# Mutational analysis of a nanobody against a Patescibacteria hydrolase

The target was an alpha/beta fold family hydrolase from the Patescibacteria group.

Target sequence: MKNAIILHGTSCNPNSFWQPSIKVFLEKKGYTVWVPALPDTDKPDLKKYLPLVLRRGQFNKDTVLIGHSSGSPLVLSILENINTTIHKAILIAGYTKTKNKDDNPLILQKQYNWKKI

Starting nanobody, numbered sequentially along the chain: QWQLVESGGGLVQAGGSLRLSCTASGFAVSLLLTGWYRQTAGNEREWVAFITPKGNTFYADSVKGRFTISRDNAKNTVYLQMNSLKPEDTAVYYCAAQDPEKGTDYHWGQGTPVTVSS

Predicted starting complex, target first:
């Protein structure tokens, strides 16, 4: 079964921006689409989000992961923690570092193991 | 065919420590998302901790800093070291294993009761 997971960004919910339109498009293409409601969206936190998505998500060769804004680094962290090669990862307006040295967003890892991603 | 058997539960005073073990048969714990859930009467099972196939560990906020999950691949066993126990940690603790490729198909042990007295 083809599945997609859409990870929304900061101060967003599953109905923000273009996420509903992409969900409908993928469903018309035969995907089962999950758009989790991530907690505390004003302060994205990898330690809260990653276990939630890993526990509930399905990750196989047909899976598409889509991350927007702060959801994009979450995609990278997911890929580092699964053994399966998924079909496609799409990172929209993504980032892995902050421009402000004093801004330490909880969604970012200090380093990413790019060999595992 | 496959089984998860928990052990190590019991009665302990608040502030004490307890180590739970979960031994698997029929599959390798190193290949699955393996961890611990707990349940009190009348409530849904609550996630406590898991360890990924790659060895990364994650914890619920309520146990972070007090509980440590670990794995011994040679013994096919997952452990939960529980320190600084509180009465609210009283529950039946279940070992769980899940194949990330299949998503929500969880395999459960029979549970081991833990009682933390005040």

All structures and binding effects described here were predicted computationally, and none was measured.

## 1. N56L

The first mutation placed leucine at CDR2 position 56, where asparagine had hydrogen-bonded to target Asn81. Predicted affinity fell sharply, and the starting sequence remained the working design. The variant could not be placed reliably on the target, so a preference for a polar residue here could only be inferred.

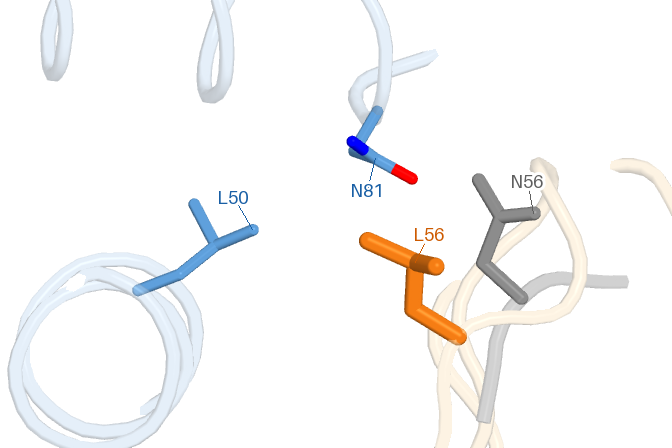
N56L near target Leu50 and Asn81, with the old side chain gray, the new one orange and target residues blue. Throughout, dashed lines are the polar contacts of just the one model drawn; a bond that most other predictions lack is treated as absent in the text.

## 2. P100Q

Pro100 in CDR3, whose backbone hydrogen-bonded to that of target Phe59, became glutamine. Computed binding went up, and P100Q entered the working design. The same bond persisted, so it did not explain the gain; release from proline's rigid ring or the addition of a long polar side chain may have contributed.

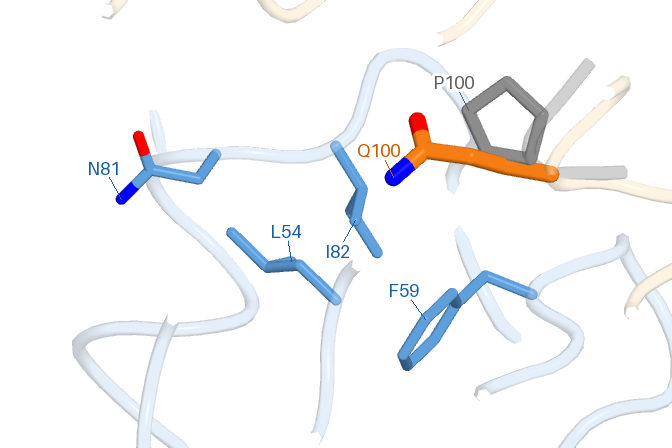
P100Q beside target Leu54, Phe59, Asn81 and Ile82.

## 3. Q100S

Gln100, with its main-chain bond to target Phe59, was shortened to serine. Predicted binding was weaker, and glutamine stayed. That bond survived and binder Thr52 engaged target Asn81, but binder Lys54 and Glu101 lost hydrogen bonds to target Ile82 and Asn60, respectively. The smaller residue may have altered how both loops sat.

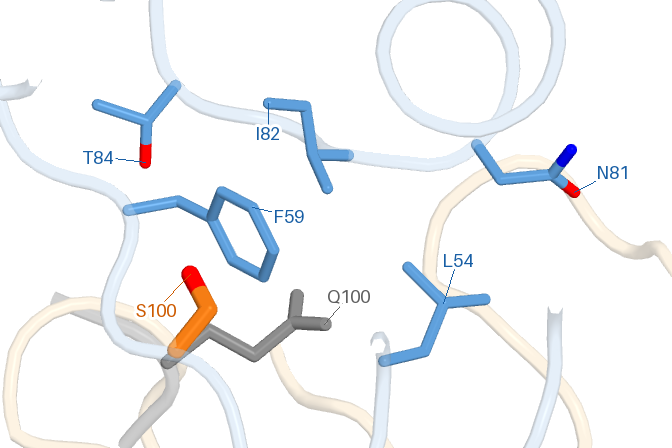
Q100S with target Phe59, Asn81 and Ile82.

## 4. Q98L

Leucine replaced Gln98, a CDR3 residue hydrogen-bonded to the backbone of target Arg55. Predicted affinity was essentially unchanged, and the mutation was not kept. Leucine rested against Arg55, while binder Gln100 gained a bond to the backbone of target Leu54, perhaps offsetting the lost polar contact.

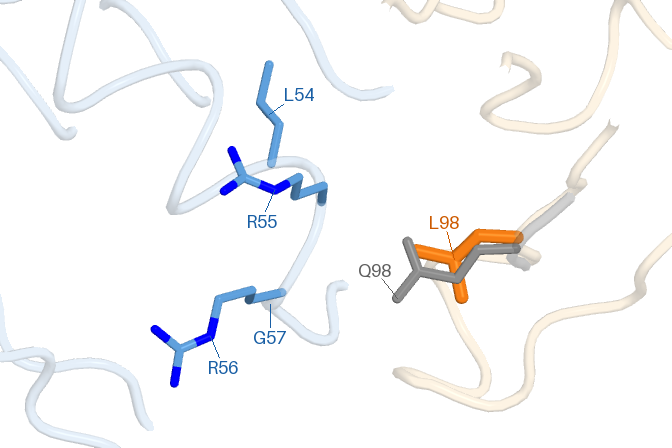
Q98L alongside target Leu54 through Gly57.

## 5. K54H

In the working design, CDR2 Lys54 lay against target Ile82 and bonded to its backbone. Mutation to histidine left computed binding about level, so lysine remained. Histidine bonded to the backbone of target Glu80 and contacted Asn81, Ile82 and Lys116. Elsewhere, binder Thr52 and Gln100 gained contacts while Glu101 lost its bond to target Asn60, suggesting an even exchange.

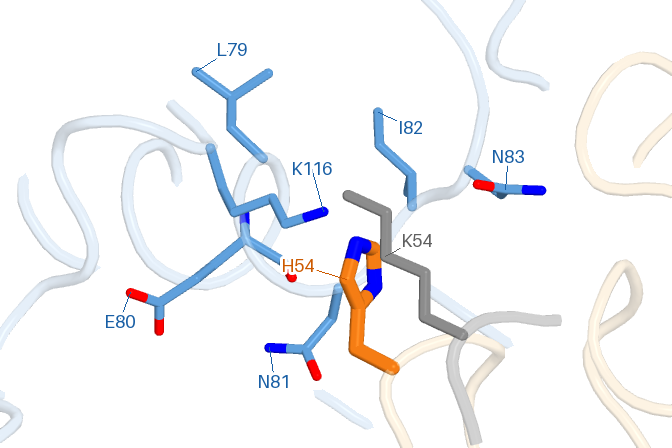
K54H among target Glu80, Asn81, Ile82 and Lys116.

## 6. Q100Y

This variant exchanged binder Gln100, the backbone partner of target Phe59, for tyrosine. The result was a predicted loss, and glutamine was retained. Tyrosine preserved the backbone bond and packed against target Phe59 and Ile82, but binder Glu101 no longer hydrogen-bonded to target Thr84. Accommodating the ring may have disturbed its neighbor.

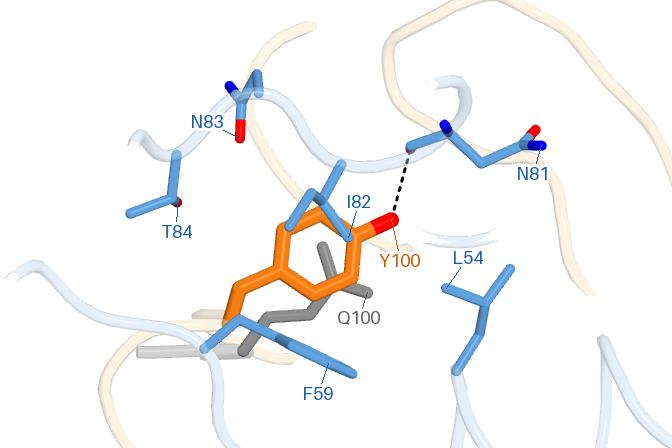
Q100Y near target Phe59, Ile82 and Thr84.

## 7. F58M

Phe58 in CDR2, which covered target Leu50, Pro51, Leu54 and Asn81, was mutated to methionine. Predicted binding held steady, and the working design kept phenylalanine. Methionine reached the same residues, suggesting that this largely nonpolar patch needed hydrophobic cover more than an aromatic ring.

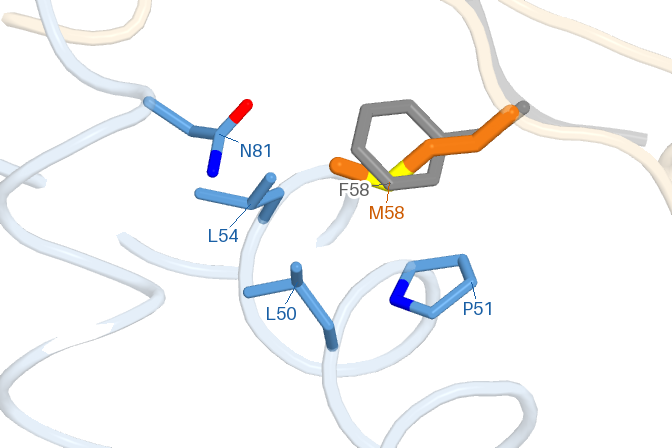
F58M with target Leu50, Pro51, Leu54 and Asn81.

## 8. E101H

Glu101 in CDR3 bonded through its backbone to target Gln58 and Asn60, lay against Asn60 and hydrogen-bonded to Thr84. Histidine in its place gave similar predicted affinity and was not adopted. It lost the Gln58 bond but kept the others and added packing against Thr84, so negative charge appeared dispensable.

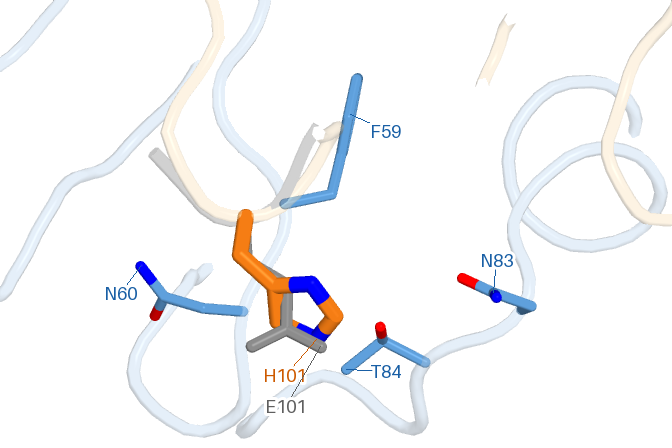
E101H beside target Phe59, Asn60, Asn83 and Thr84.

## 9. K102E

Glutamate reversed the charge of CDR3 Lys102, which only grazed target Gln58. Computed binding scarcely moved, and lysine stayed. Glutamate was equally peripheral, probably leaving either charge with little influence on the interface.

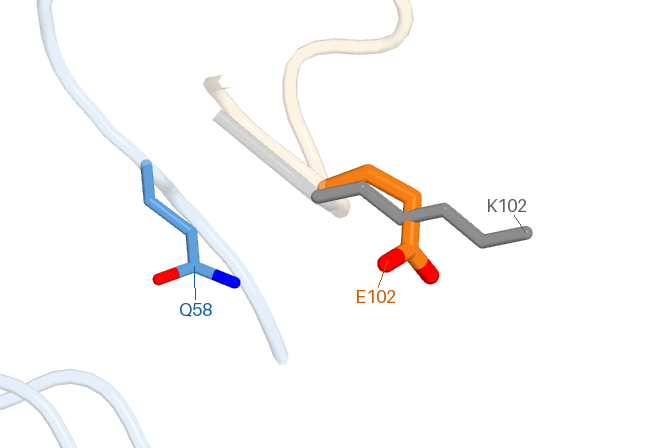
K102E near target Gln58.

## 10. T52I

Thr52 in CDR2, in marginal contact with target Leu54 and Asn81, became isoleucine. Predicted affinity rose, and T52I joined P100Q in the working design. Isoleucine packed against Asn81. Branched like threonine but larger and nonpolar, it plausibly filled space that had been left open.

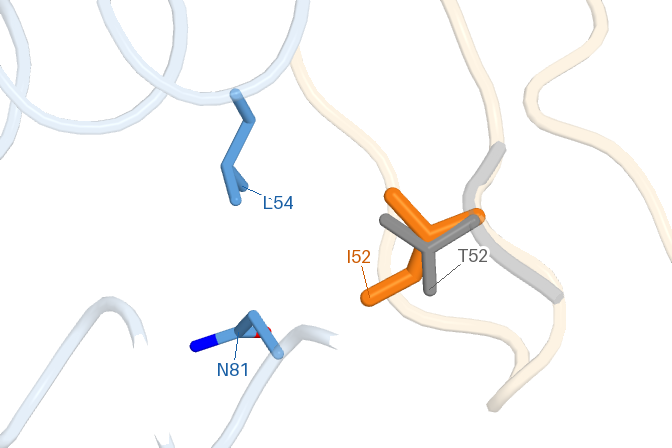
T52I with target Leu54 and Asn81.

## 11. F58R

Arginine replaced binder Phe58, which now rested on target Leu50, Pro51 and Leu54. A large predicted loss followed, and the variant was discarded. Arginine retained only the Pro51 contact. Since methionine had been tolerated, the likely cause was uncovering the leucines and bringing charge onto a nonpolar surface. Separation of binder Lys54 from the like-charged target Lys116 did not compensate.

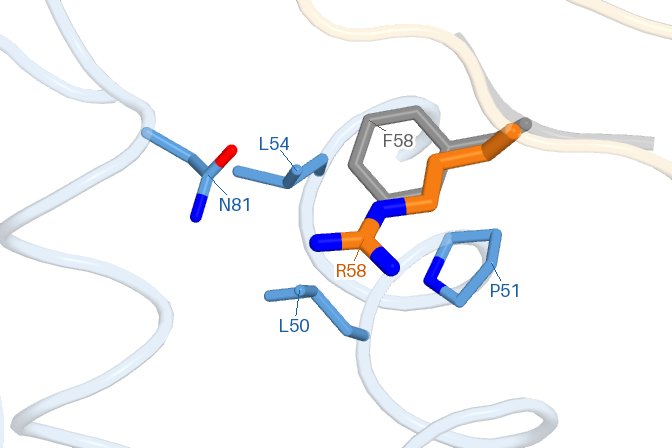
F58R beside target Leu50, Pro51 and Leu54.

## 12. G103T

Gly103 in CDR3, which scarcely reached target Gln58, was changed to threonine. Predicted binding was much the same, and glycine remained. Threonine hydrogen-bonded to the backbones of target Gly57 and Phe59, and through its own backbone to Gln58. Among other shifts, binder Gln100 lost its bond to Phe59 and binder Leu33 moved from target Arg55 to Leu54. New contacts apparently displaced old ones without net benefit.

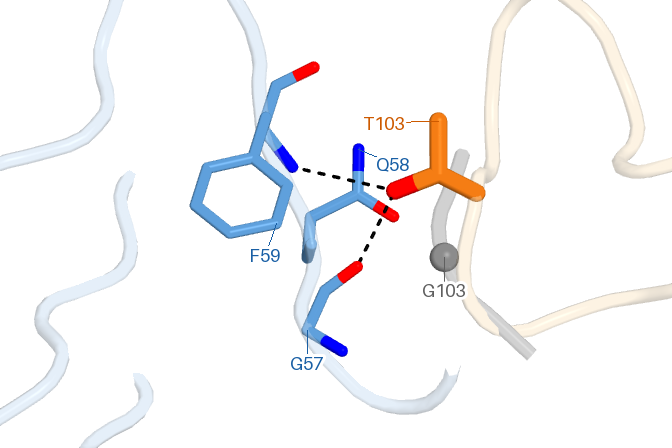
G103T alongside target Gly57, Gln58 and Phe59.

## 13. P53L

Leucine was substituted for CDR2 Pro53, which lightly brushed target Asn83. Computed binding went down, so proline was kept. Leucine made fuller contact with Asn83, but binder Leu33 lost its packing against target Arg55. Proline may have held the loop in a shape that suited the wider interface.

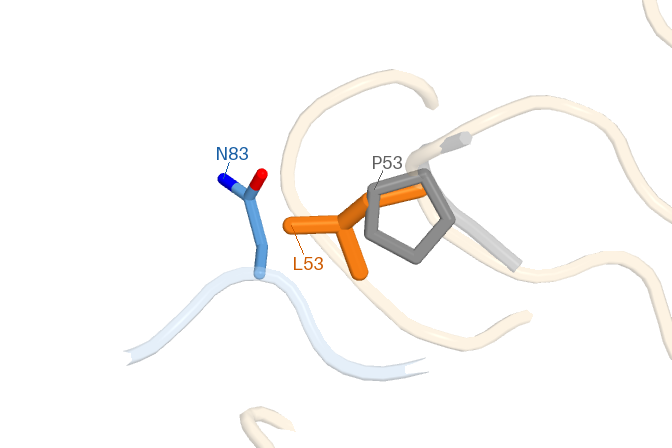
P53L near target Asn83.

## 14. N56T

Binder Asn56, still hydrogen-bonded to target Asn81, became threonine. There was no clear predicted gain or loss, and asparagine stayed. Threonine made only glancing contact with Asn81, while binder Lys54 settled against that residue. The hydrogen bond thus seemed dispensable when the replacement was small and polar.

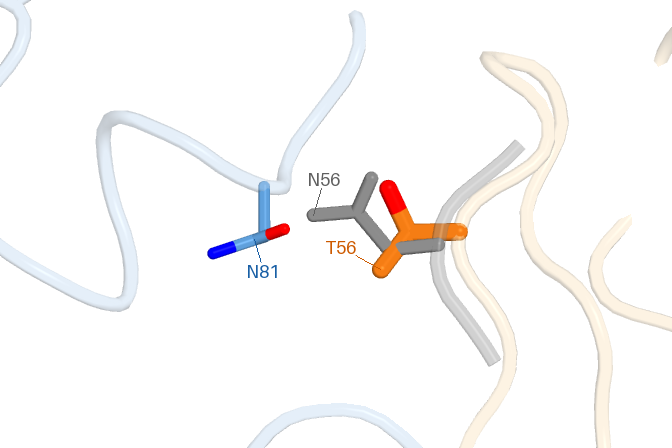
N56T beside target Asn81.

## 15. N56M

Methionine next replaced binder Asn56, removing the amide that bonded to target Asn81. Predicted affinity fell, and the variant was set aside. Like threonine, methionine hardly reached Asn81, so the missing bond alone could not explain the loss. Together with N56L, this suggested that larger hydrophobic residues suited the position poorly.

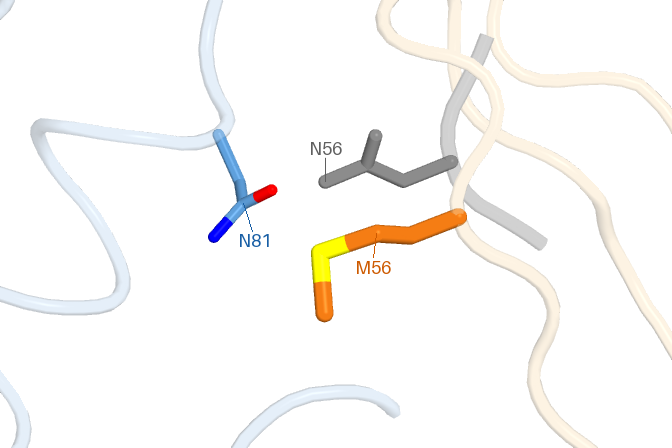
N56M with target Asn81.

## 16. E101H

Histidine was tested again at binder position 101, now with Ile52 present. Glutamate had bonded to target Gln58, Asn60 and Thr84 and packed against Asn60 and Thr84. Computed binding stayed about level, and glutamate remained. Histidine gave up the Gln58 bond and Thr84 packing, but its bonds to Asn60 and Thr84 apparently sufficed.

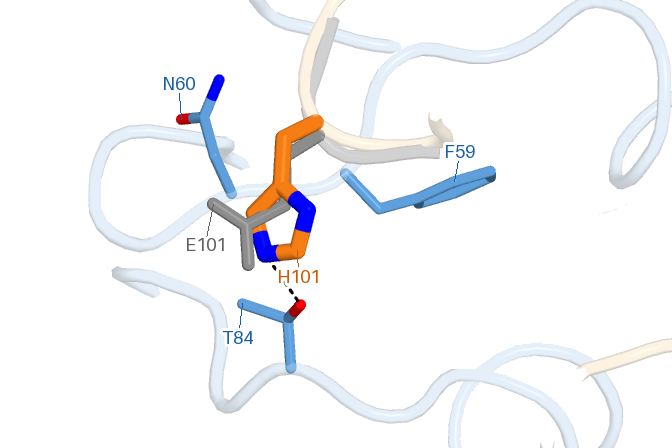
E101H near target Phe59, Asn60 and Thr84.

## 17. Q100L

Binder Gln100, still paired with the backbone of target Phe59, was mutated to leucine. Predicted binding was weaker, and the mutation was dropped. Leucine kept the bond and leaned on Phe59; binder Lys54 gained packing against target Asn81, while binder Glu101 lost it against target Thr84. With serine and tyrosine also disfavored, glutamine's combination of reach, flexibility and polarity seemed to matter.

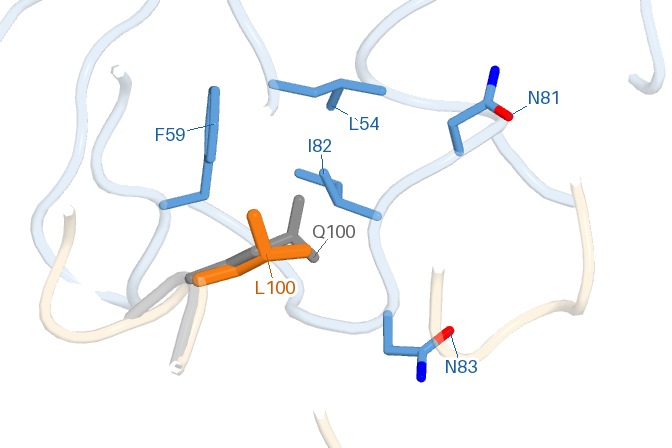
Q100L among target Leu54, Phe59, Asn81 and Ile82.

## 18. Q98R

Arginine replaced binder Gln98, which by now only skimmed target Leu54, Arg55 and Gly57. This produced a predicted gain, and Q98R was adopted. Arginine hydrogen-bonded to the backbone of each and lay against target Arg56, although binder Glu101 lost its bond to target Gln58. The long side chain probably reached carbonyls exposed at the helix end, which can favor a positive group despite nearby arginines.

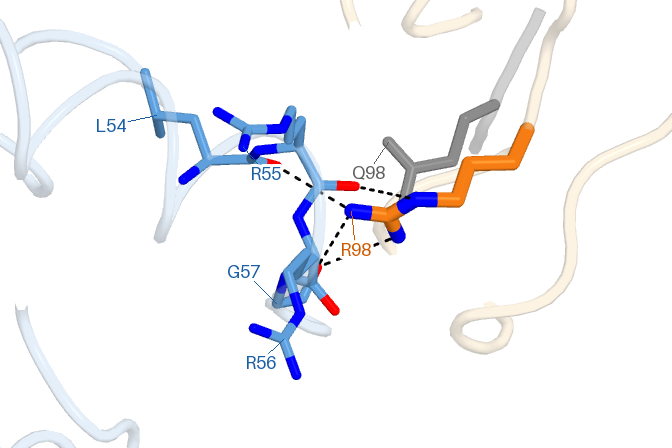
Q98R alongside target Leu54, Arg55, Arg56 and Gly57.

## The final design and the target's preferences

The best design combined T52I, Q98R and P100Q. Its predicted binding was far stronger than that of the starting nanobody, and its interface was modelled with confidence.

Final sequence: QWQLVESGGGLVQAGGSLRLSCTASGFAVSLLLTGWYRQTAGNEREWVAFIIPKGNTFYADSVKGRFTISRDNAKNTVYLQMNSLKPEDTAVYYCAARDQEKGTDYHWGQGTPVTVSS

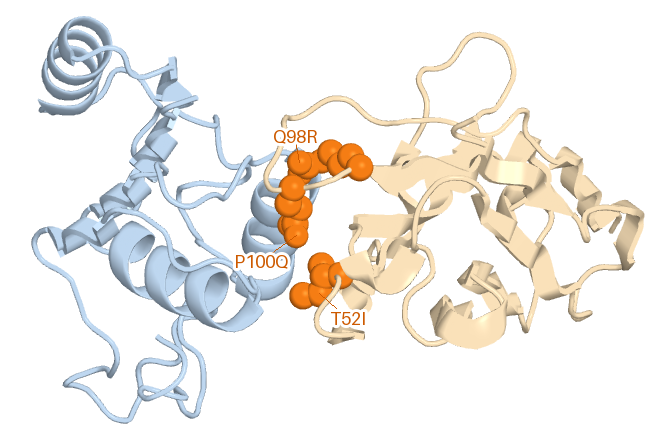
The final complex, with the target pale blue, the binder pale orange and the side chains changed by T52I, Q98R and P100Q as orange spheres.

The predictions favored hydrophobic cover over target Leu50, Pro51, Leu54 and Arg55, supplied by binder Leu33, Trp47, Phe50 and Phe58. Of these, only position 58 was varied, and it accepted methionine. At the end of that target helix and in the following loop, they favored hydrogen bonds to the backbone, from binder Arg98, Gln100 and the untested Tyr106. Binder position 101 could engage target Asn60 and Thr84 with either glutamate or histidine.

Around target Asn81, the models preferred isoleucine at binder position 52, proline at 53 and a small polar residue at 56, with lysine or histidine at 54. Added contacts alone did not ensure a predicted gain. The substitutions to avoid, according to the predictions, were arginine at 58, leucine or methionine at 56, leucine at 53, and serine, tyrosine or leucine in place of Gln100.